# A nanobody on the helical face of an anti-sigma factor antagonist

The surface covered by this nanobody is built mostly from helices. It combines a hydrophobic patch of leucine, valine and isoleucine with small serines, exposed backbone and a charged edge. It belongs to an anti-sigma factor antagonist from a Solirubrobacterales bacterium, and the sequence used may be just one domain of that protein.

Target: MITILPVSTELSINRSDDDRGVVLALSGELDVVSAPQLEQCLKEVLAQPDARVLLDLNGLRFVDSAGVSVLIKAKKDAEASGRAVVLRRPTEQLHRVFSLLGLADWLVYED

Starting nanobody: EVQLVESGGGLVQAGGSLRLSCVASGITIDDSIMAWYRQPPGNERDWVATILDDKTFYADSVKGRFTVSRDNAKNTLYLQMNSLEPEDTATYYCWDFEHGIWGQGTLVTVSS

All structures and binding effects described here come from computational prediction, and none has been measured. Residues are numbered sequentially along each chain, without antibody numbering conventions. Target residues are identified as such, and all others belong to the nanobody.

In the starting model, CDR1 and CDR3 meet the hydrophobic patch, while CDR2 lies along the helix bearing target I72 and K73. Framework residues Y37 and W47 form hydrogen bonds to the backbone of target L100 and L101, respectively. Each variant is made from the best design so far and compared with it, and its mutations are carried forward only if it takes that design's place.

## The charged edge and the hydrophobic patch

The first variant combines D53→W and K55→R in CDR2. D53 forms a salt bridge with target K73, while K55 rests against target K73 and K76 and pairs with target D77. The variant is predicted to bind worse, and the model finds no reliable placement for it. Tryptophan removes a negative charge and adds a bulky ring, a plausible cause, although the two mutations are not separated here.

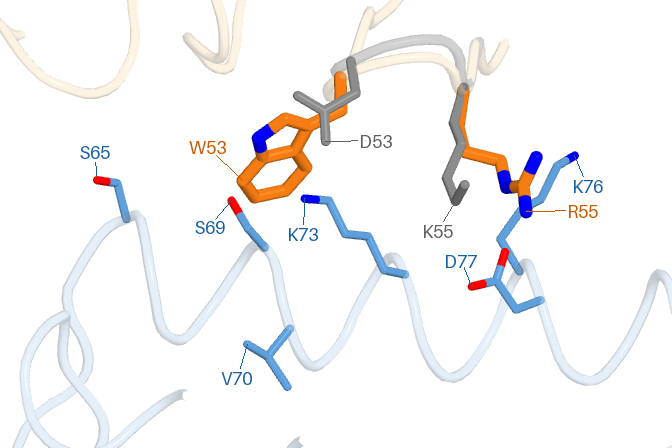
D53→W and K55→R near target K73, K76 and D77, laid onto the earlier pose, with old side chains gray, new ones orange and target residues blue. Each close-up shows one of several predicted models, with close polar atoms joined by dashes; the text counts only contacts that most of the models share.

I33→L in CDR1 comes together with F97→L in CDR3. I33 touches target V68 and L101, and the F97 ring lies against target S65, V68 and V97. Predicted binding is worse, with no dependable docking arrangement. Both replacements are hydrophobic, which suggests that shape also matters at one or both positions.

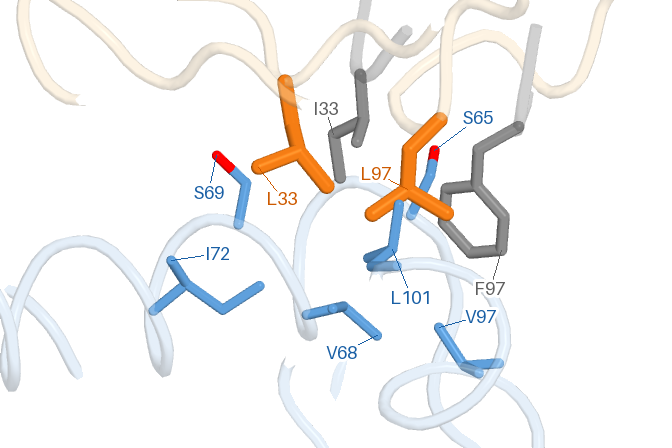
I33→L and F97→L beside target S65, V68, V97 and L101.

The same two neighbors of target V68 are changed by I33→V and F97→E. This pair is also predicted to bind worse, and its position on the target is uncertain. Valine shortens one hydrophobic side chain and glutamate brings a charge toward nonpolar surface, so either could be responsible.

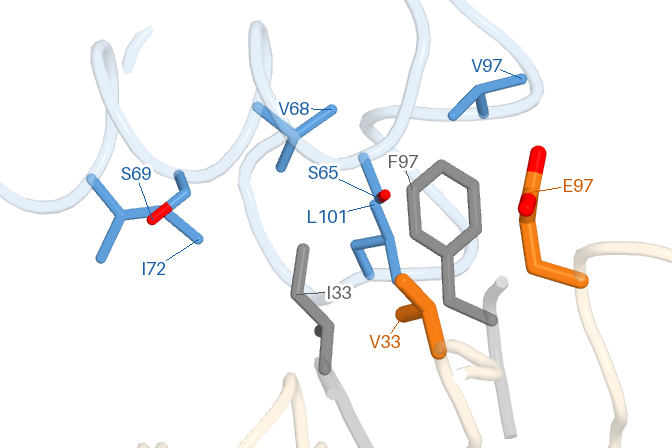
I33→V and F97→E with target S65, V68, V97 and L101.

L52→E replaces the CDR2 leucine that sits against target S69, I72 and K73. The variant is expected to bind worse, and no convincing complex emerges. Although a lysine is nearby, a carboxylate is probably a poor cover for target I72, since it is costly to strip of water.

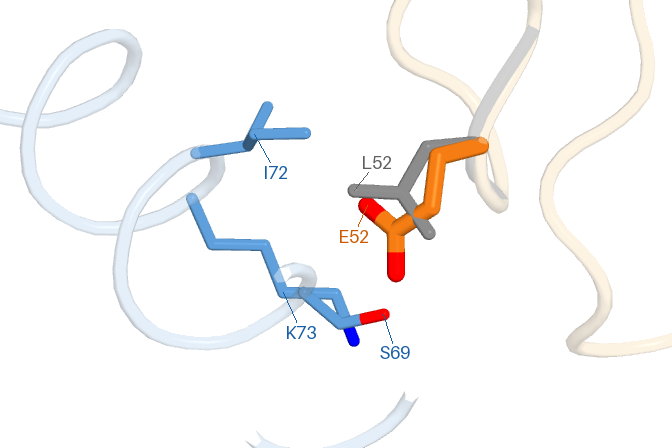
L52→E laid onto the earlier pose, beside target S69, I72 and K73.

## The margins of CDR1 and CDR3

S32→D alters a CDR1 residue that has no consistent contact with the target. The variant is predicted to bind far better and becomes the best design so far. D32 makes no consistent contact either, so the contacts do not explain the gain. An effect on loop conformation or overall charge is possible but untested.

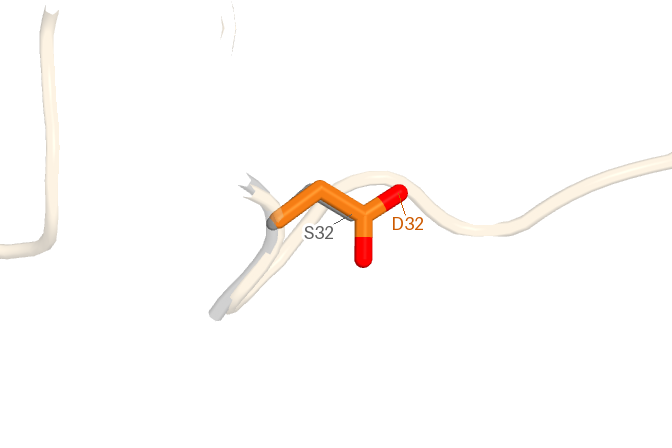
S32→D, with no target residue close enough to be drawn.

In this improved design, E98 of CDR3 touches target S65 and forms a hydrogen bond with it. E98→D shortens the side chain by one carbon. Predicted binding is better again, and D98 is carried forward with D32. Aspartate keeps both interactions, while Y37 loses its packing against target L100. The shorter acid may hold the same hydrogen bond with less flexibility to give up.

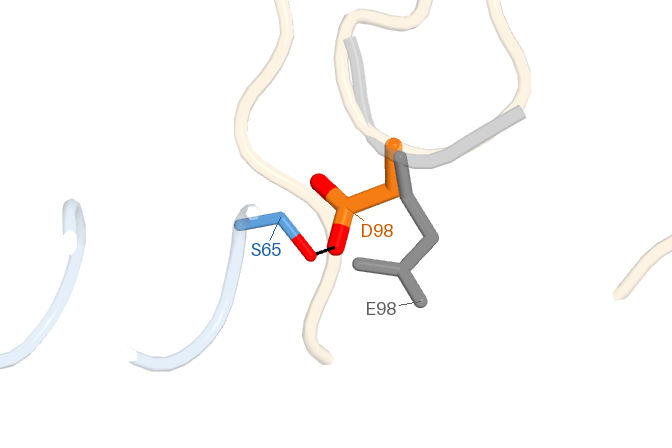
E98→D next to target S65.

## CDR2 along the target helix

L52→Q puts a neutral amide in place of the leucine spanning target S69, I72 and K73. The prediction is for far worse binding. Of those residues, glutamine retains only I72. I33 gains contact with target S65, but T50 no longer rests against target L101, and K55 loses both its contact with target K73 and its salt bridge to target D77. A poor fit at position 52 seems to disturb the rest of the loop.

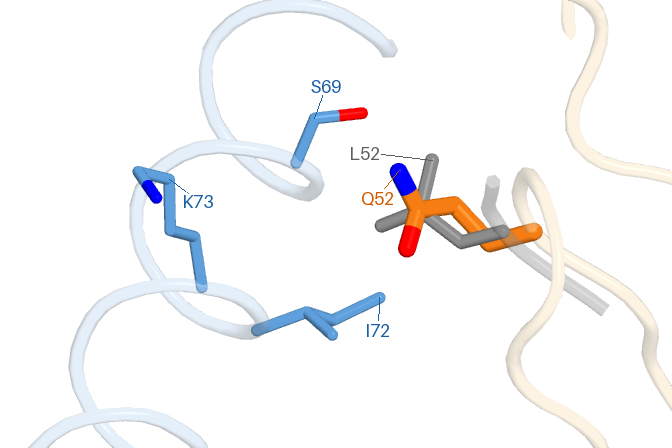
L52→Q with target S69, I72 and K73.

D53→Q removes the charge that pairs with target K73. This variant, too, is predicted to bind far worse. Glutamine only grazes target S69. I33 again picks up target S65, while K55 parts from target K73 and D77, and F57 from target K76. The D53 salt bridge probably helps to position CDR2 as a whole, which would also fit the earlier result with tryptophan.

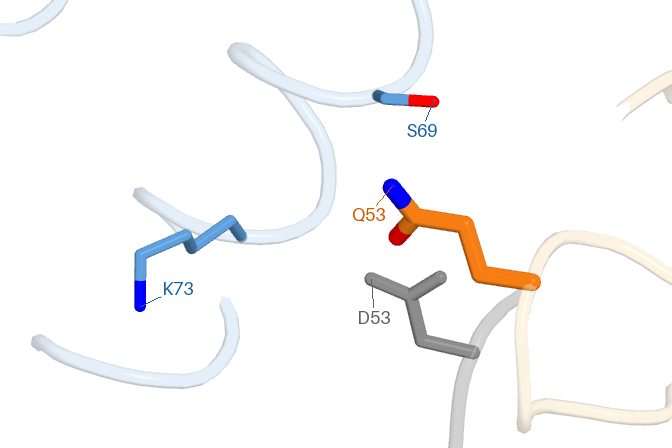
D53→Q near target S69 and K73.

L52→Y and F97→P change both sides of the interface. L52 covers target S69, I72 and K73, and F97 now reaches target L101 as well as S65, V68 and V97. Modelled binding is far worse, without a trustworthy pose. Tyrosine may crowd the helix, and proline removes the aromatic ring while constraining the CDR3 backbone. Their separate costs are unknown.

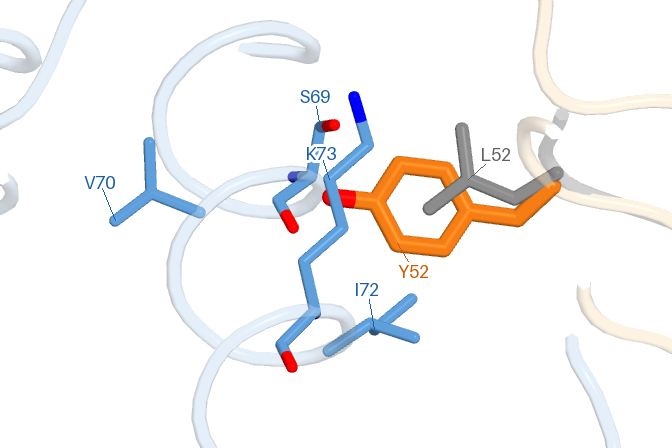
L52→Y laid onto the earlier pose, with target S69, V70, I72 and K73.

## Aliphatic contacts in CDR1 and CDR2

I33→M exchanges the branched side chain on target V68 and L101 for a longer, flexible one. The variant is predicted to bind far worse. Methionine keeps both partners and adds target S65, but the nanobody shifts. W47 loses its hydrogen bond to the backbone of target L101, T50 its packing against that residue, and L52 its contact with target I72. The extra reach appears to come at the expense of the surrounding fit.

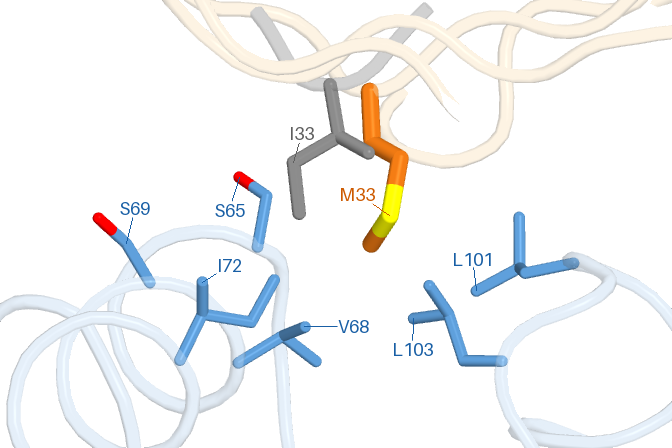
I33→M among target S65, V68, I72 and L101.

L52→I keeps the size and hydrophobicity of the residue on target S69, I72 and K73, and moves its branch point. Predicted binding is far worse. Isoleucine touches target I72 but neither S69 nor K73, suggesting that this site is sensitive to exactly where a side chain carries its bulk.

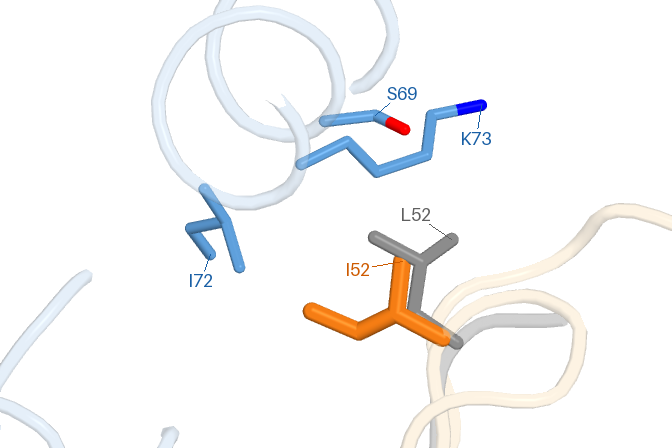
L52→I against target S69, I72 and K73.

I33→V, now made alone, trims one carbon from the side chain touching target V68 and L101. The variant is expected to bind far worse and cannot be placed with confidence. Valine may be too short to fill the space. Together with the methionine result, this points to a narrow preference for the shape of isoleucine.

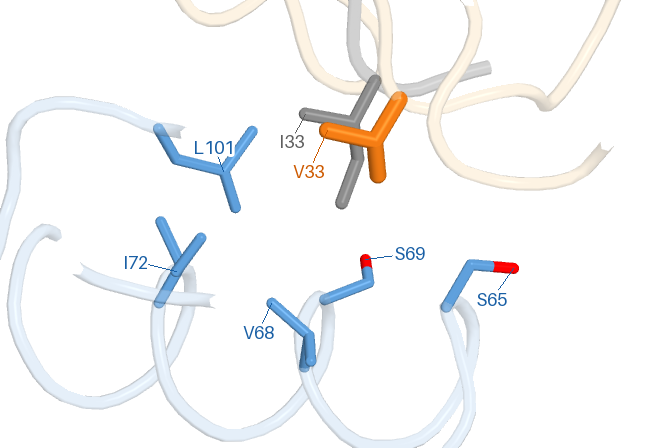
I33→V beside target V68, I72 and L101.

T50→N is paired with L52→D. T50 lies against target L101 and forms a hydrogen bond to its backbone, while L52 contacts target S69, I72 and K73. The pair is predicted to bind far worse, with no settled binding arrangement. An acid at position 52 probably meets the same difficulty as glutamate did, but asparagine could also upset the backbone hydrogen bond.

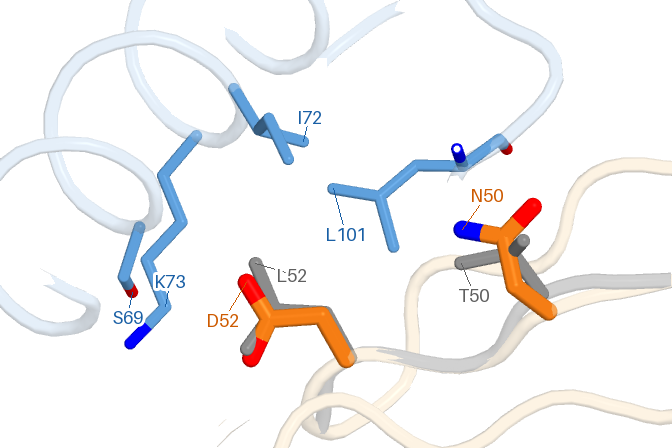
T50→N and L52→D laid onto the earlier pose, near target S69, I72, K73 and L101.

## Around target V68, L100 and L101

I33→E and F97→R introduce opposite charges at two positions that both contact target V68 and L101. Computed binding is far worse, and the model offers no credible pose. Even if the new side chains could pair with each other, the nonpolar patch would probably do little to repay their loss of water.

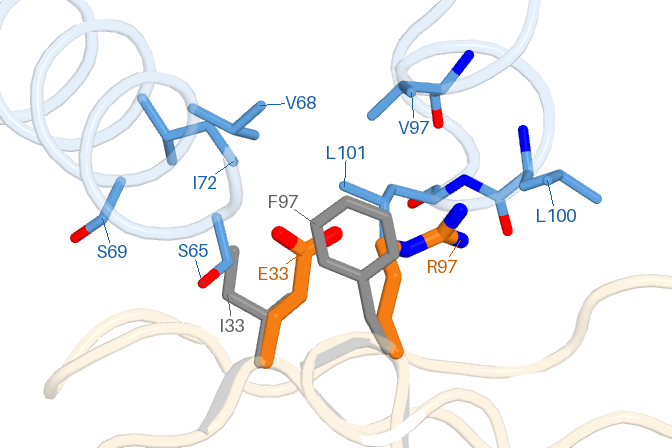
I33→E and F97→R laid onto the earlier pose, with target V68, V97, L100 and L101.

F97→Y adds a hydroxyl to the ring that meets target S65, V68, V97 and L101. The variant is predicted to bind worse. Tyrosine keeps these partners, but the nanobody moves. L52 gains target W106 and D53 forms a salt bridge with target K76, while I33 loses target V68, T50 its packing against target L101, and L52 target S69. Making room for the hydroxyl may pull the other loops out of register.

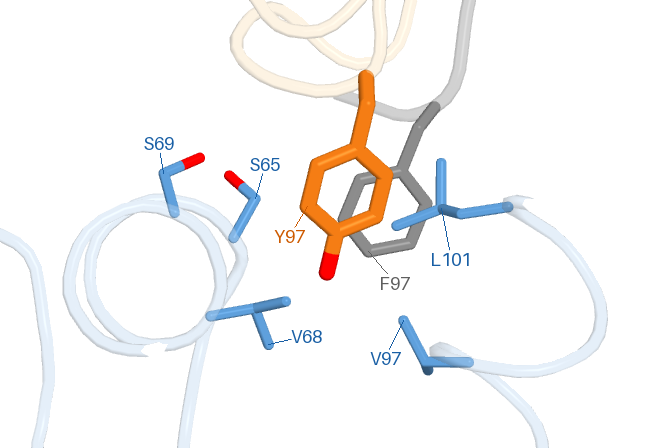
F97→Y with target S65, V68, V97 and L101.

W95→A removes the large CDR3 ring that covers target L100 and L101. The predicted result is far worse binding. Alanine makes no lasting contact, and the nanobody settles differently, with the D31 backbone hydrogen-bonded to target K73, I33 against target I72 and L52 against target K76. I33, T50 and L52 lose the same contacts as with F97→Y. The tryptophan probably both buries the leucines and steadies the binding orientation.

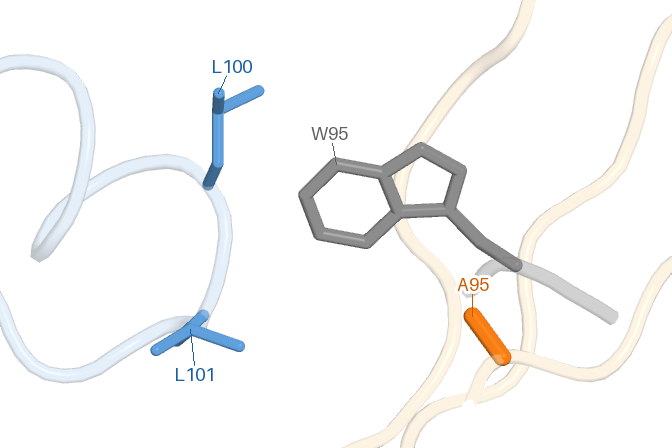
W95→A opposite target L100 and L101.

## CDR2 and the charged edge

L52→V is combined with K55→R. The leucine touches target S69, I72 and K73, and the lysine lies along target K73 and K76 while pairing with target D77. The variant is predicted to bind better and becomes the best design so far, with both mutations retained. Valine and arginine preserve all these contacts, although arginine brings its positive charge close to that of target K73.

Compact valine may fit where isoleucine does not, or the broad guanidinium group of arginine may pair more favorably with target D77. Neither mutation is tested alone, and arginine also appears in the weaker variant containing D53→W, so the gain can be credited only to the pair.

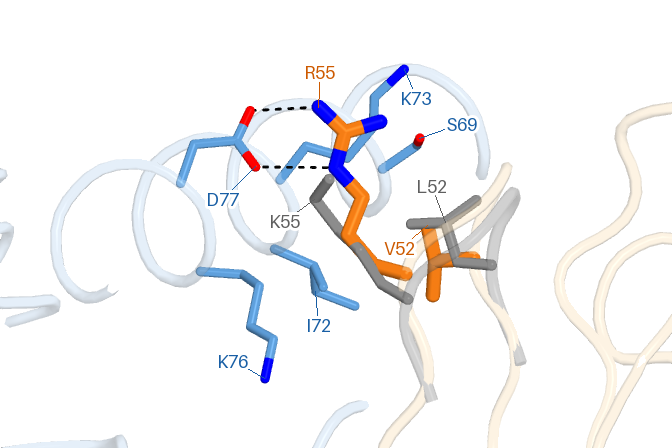
L52→V and K55→R along target S69, I72, K73, K76 and D77.

T50→K and R55→T replace the threonine bonded to the backbone of target L101 and the arginine that spans target K73 and K76 and pairs with target D77. This variant is predicted to bind far worse, and its placement is unresolved. Lysine puts a long, charged chain beside a leucine, while threonine cannot form the salt bridge. Either change could account for the loss.

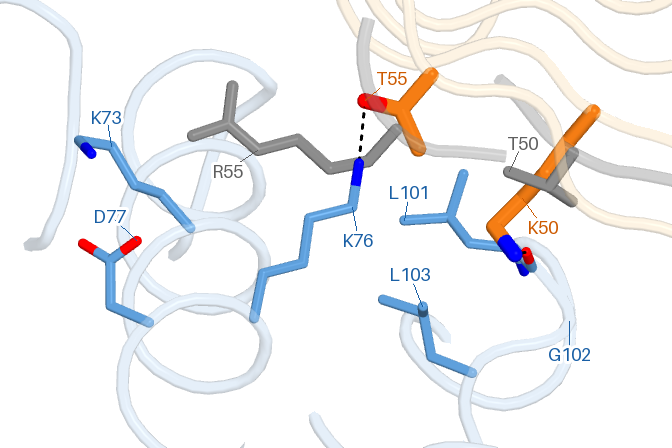
T50→K and R55→T near target K73, K76, D77 and L101.

## What the target surface asks of a binder

The best design overall carries S32→D, L52→V, K55→R and E98→D. It is predicted to bind far better than the starting nanobody, and its interface is modelled with confidence.

Final nanobody: EVQLVESGGGLVQAGGSLRLSCVASGITIDDDIMAWYRQPPGNERDWVATIVDDRTFYADSVKGRFTVSRDNAKNTLYLQMNSLEPEDTATYYCWDFDHGIWGQGTLVTVSS

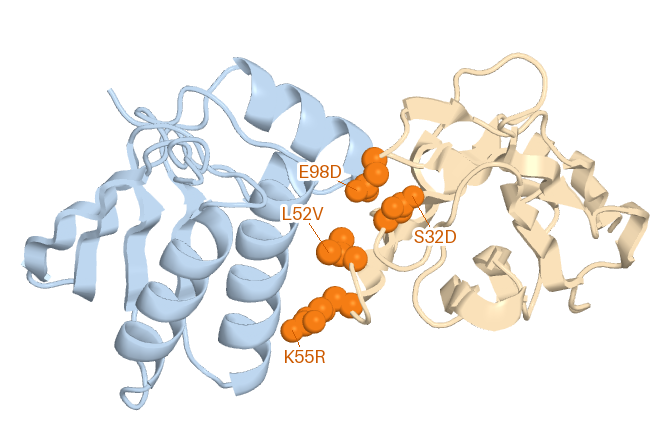
The final complex, with the target pale blue, the nanobody pale orange and side chains that differ from the start shown as orange spheres.

The predictions favor closely fitted hydrophobic side chains over the target's nonpolar patch: isoleucine at position 33 against target V68 and L101, tryptophan at 95 over target L100 and L101, and phenylalanine at 97 beside target S65 and V97. Y37, W47 and T50 supply hydrogen bonds to the backbone of target L100 and L101, and F57 covers target I72, L103 and W106. Of these supporting residues only T50 is varied, and never alone, so their importance is inferred mainly from the structure.

Along the helix, the predictions favor an aliphatic residue at 52 that reaches target S69, I72 and K73 together, either leucine or, in combination with R55, valine. The charged edge is best matched by aspartate at 53 for target K73 and a long basic side chain at 55 for target D77. At the margins, aspartate is preferred at 98, where it bonds to target S65, and at 32, for reasons the contacts do not reveal.

The changes to avoid, on these predictions, are charged or polar groups on the hydrophobic contacts, loss of the W95 ring or the D53 charge, and small alterations of shape such as valine or methionine at 33, isoleucine at 52 and tyrosine at 97. A new local contact is of little value on this surface if it displaces the fit of the neighboring loops.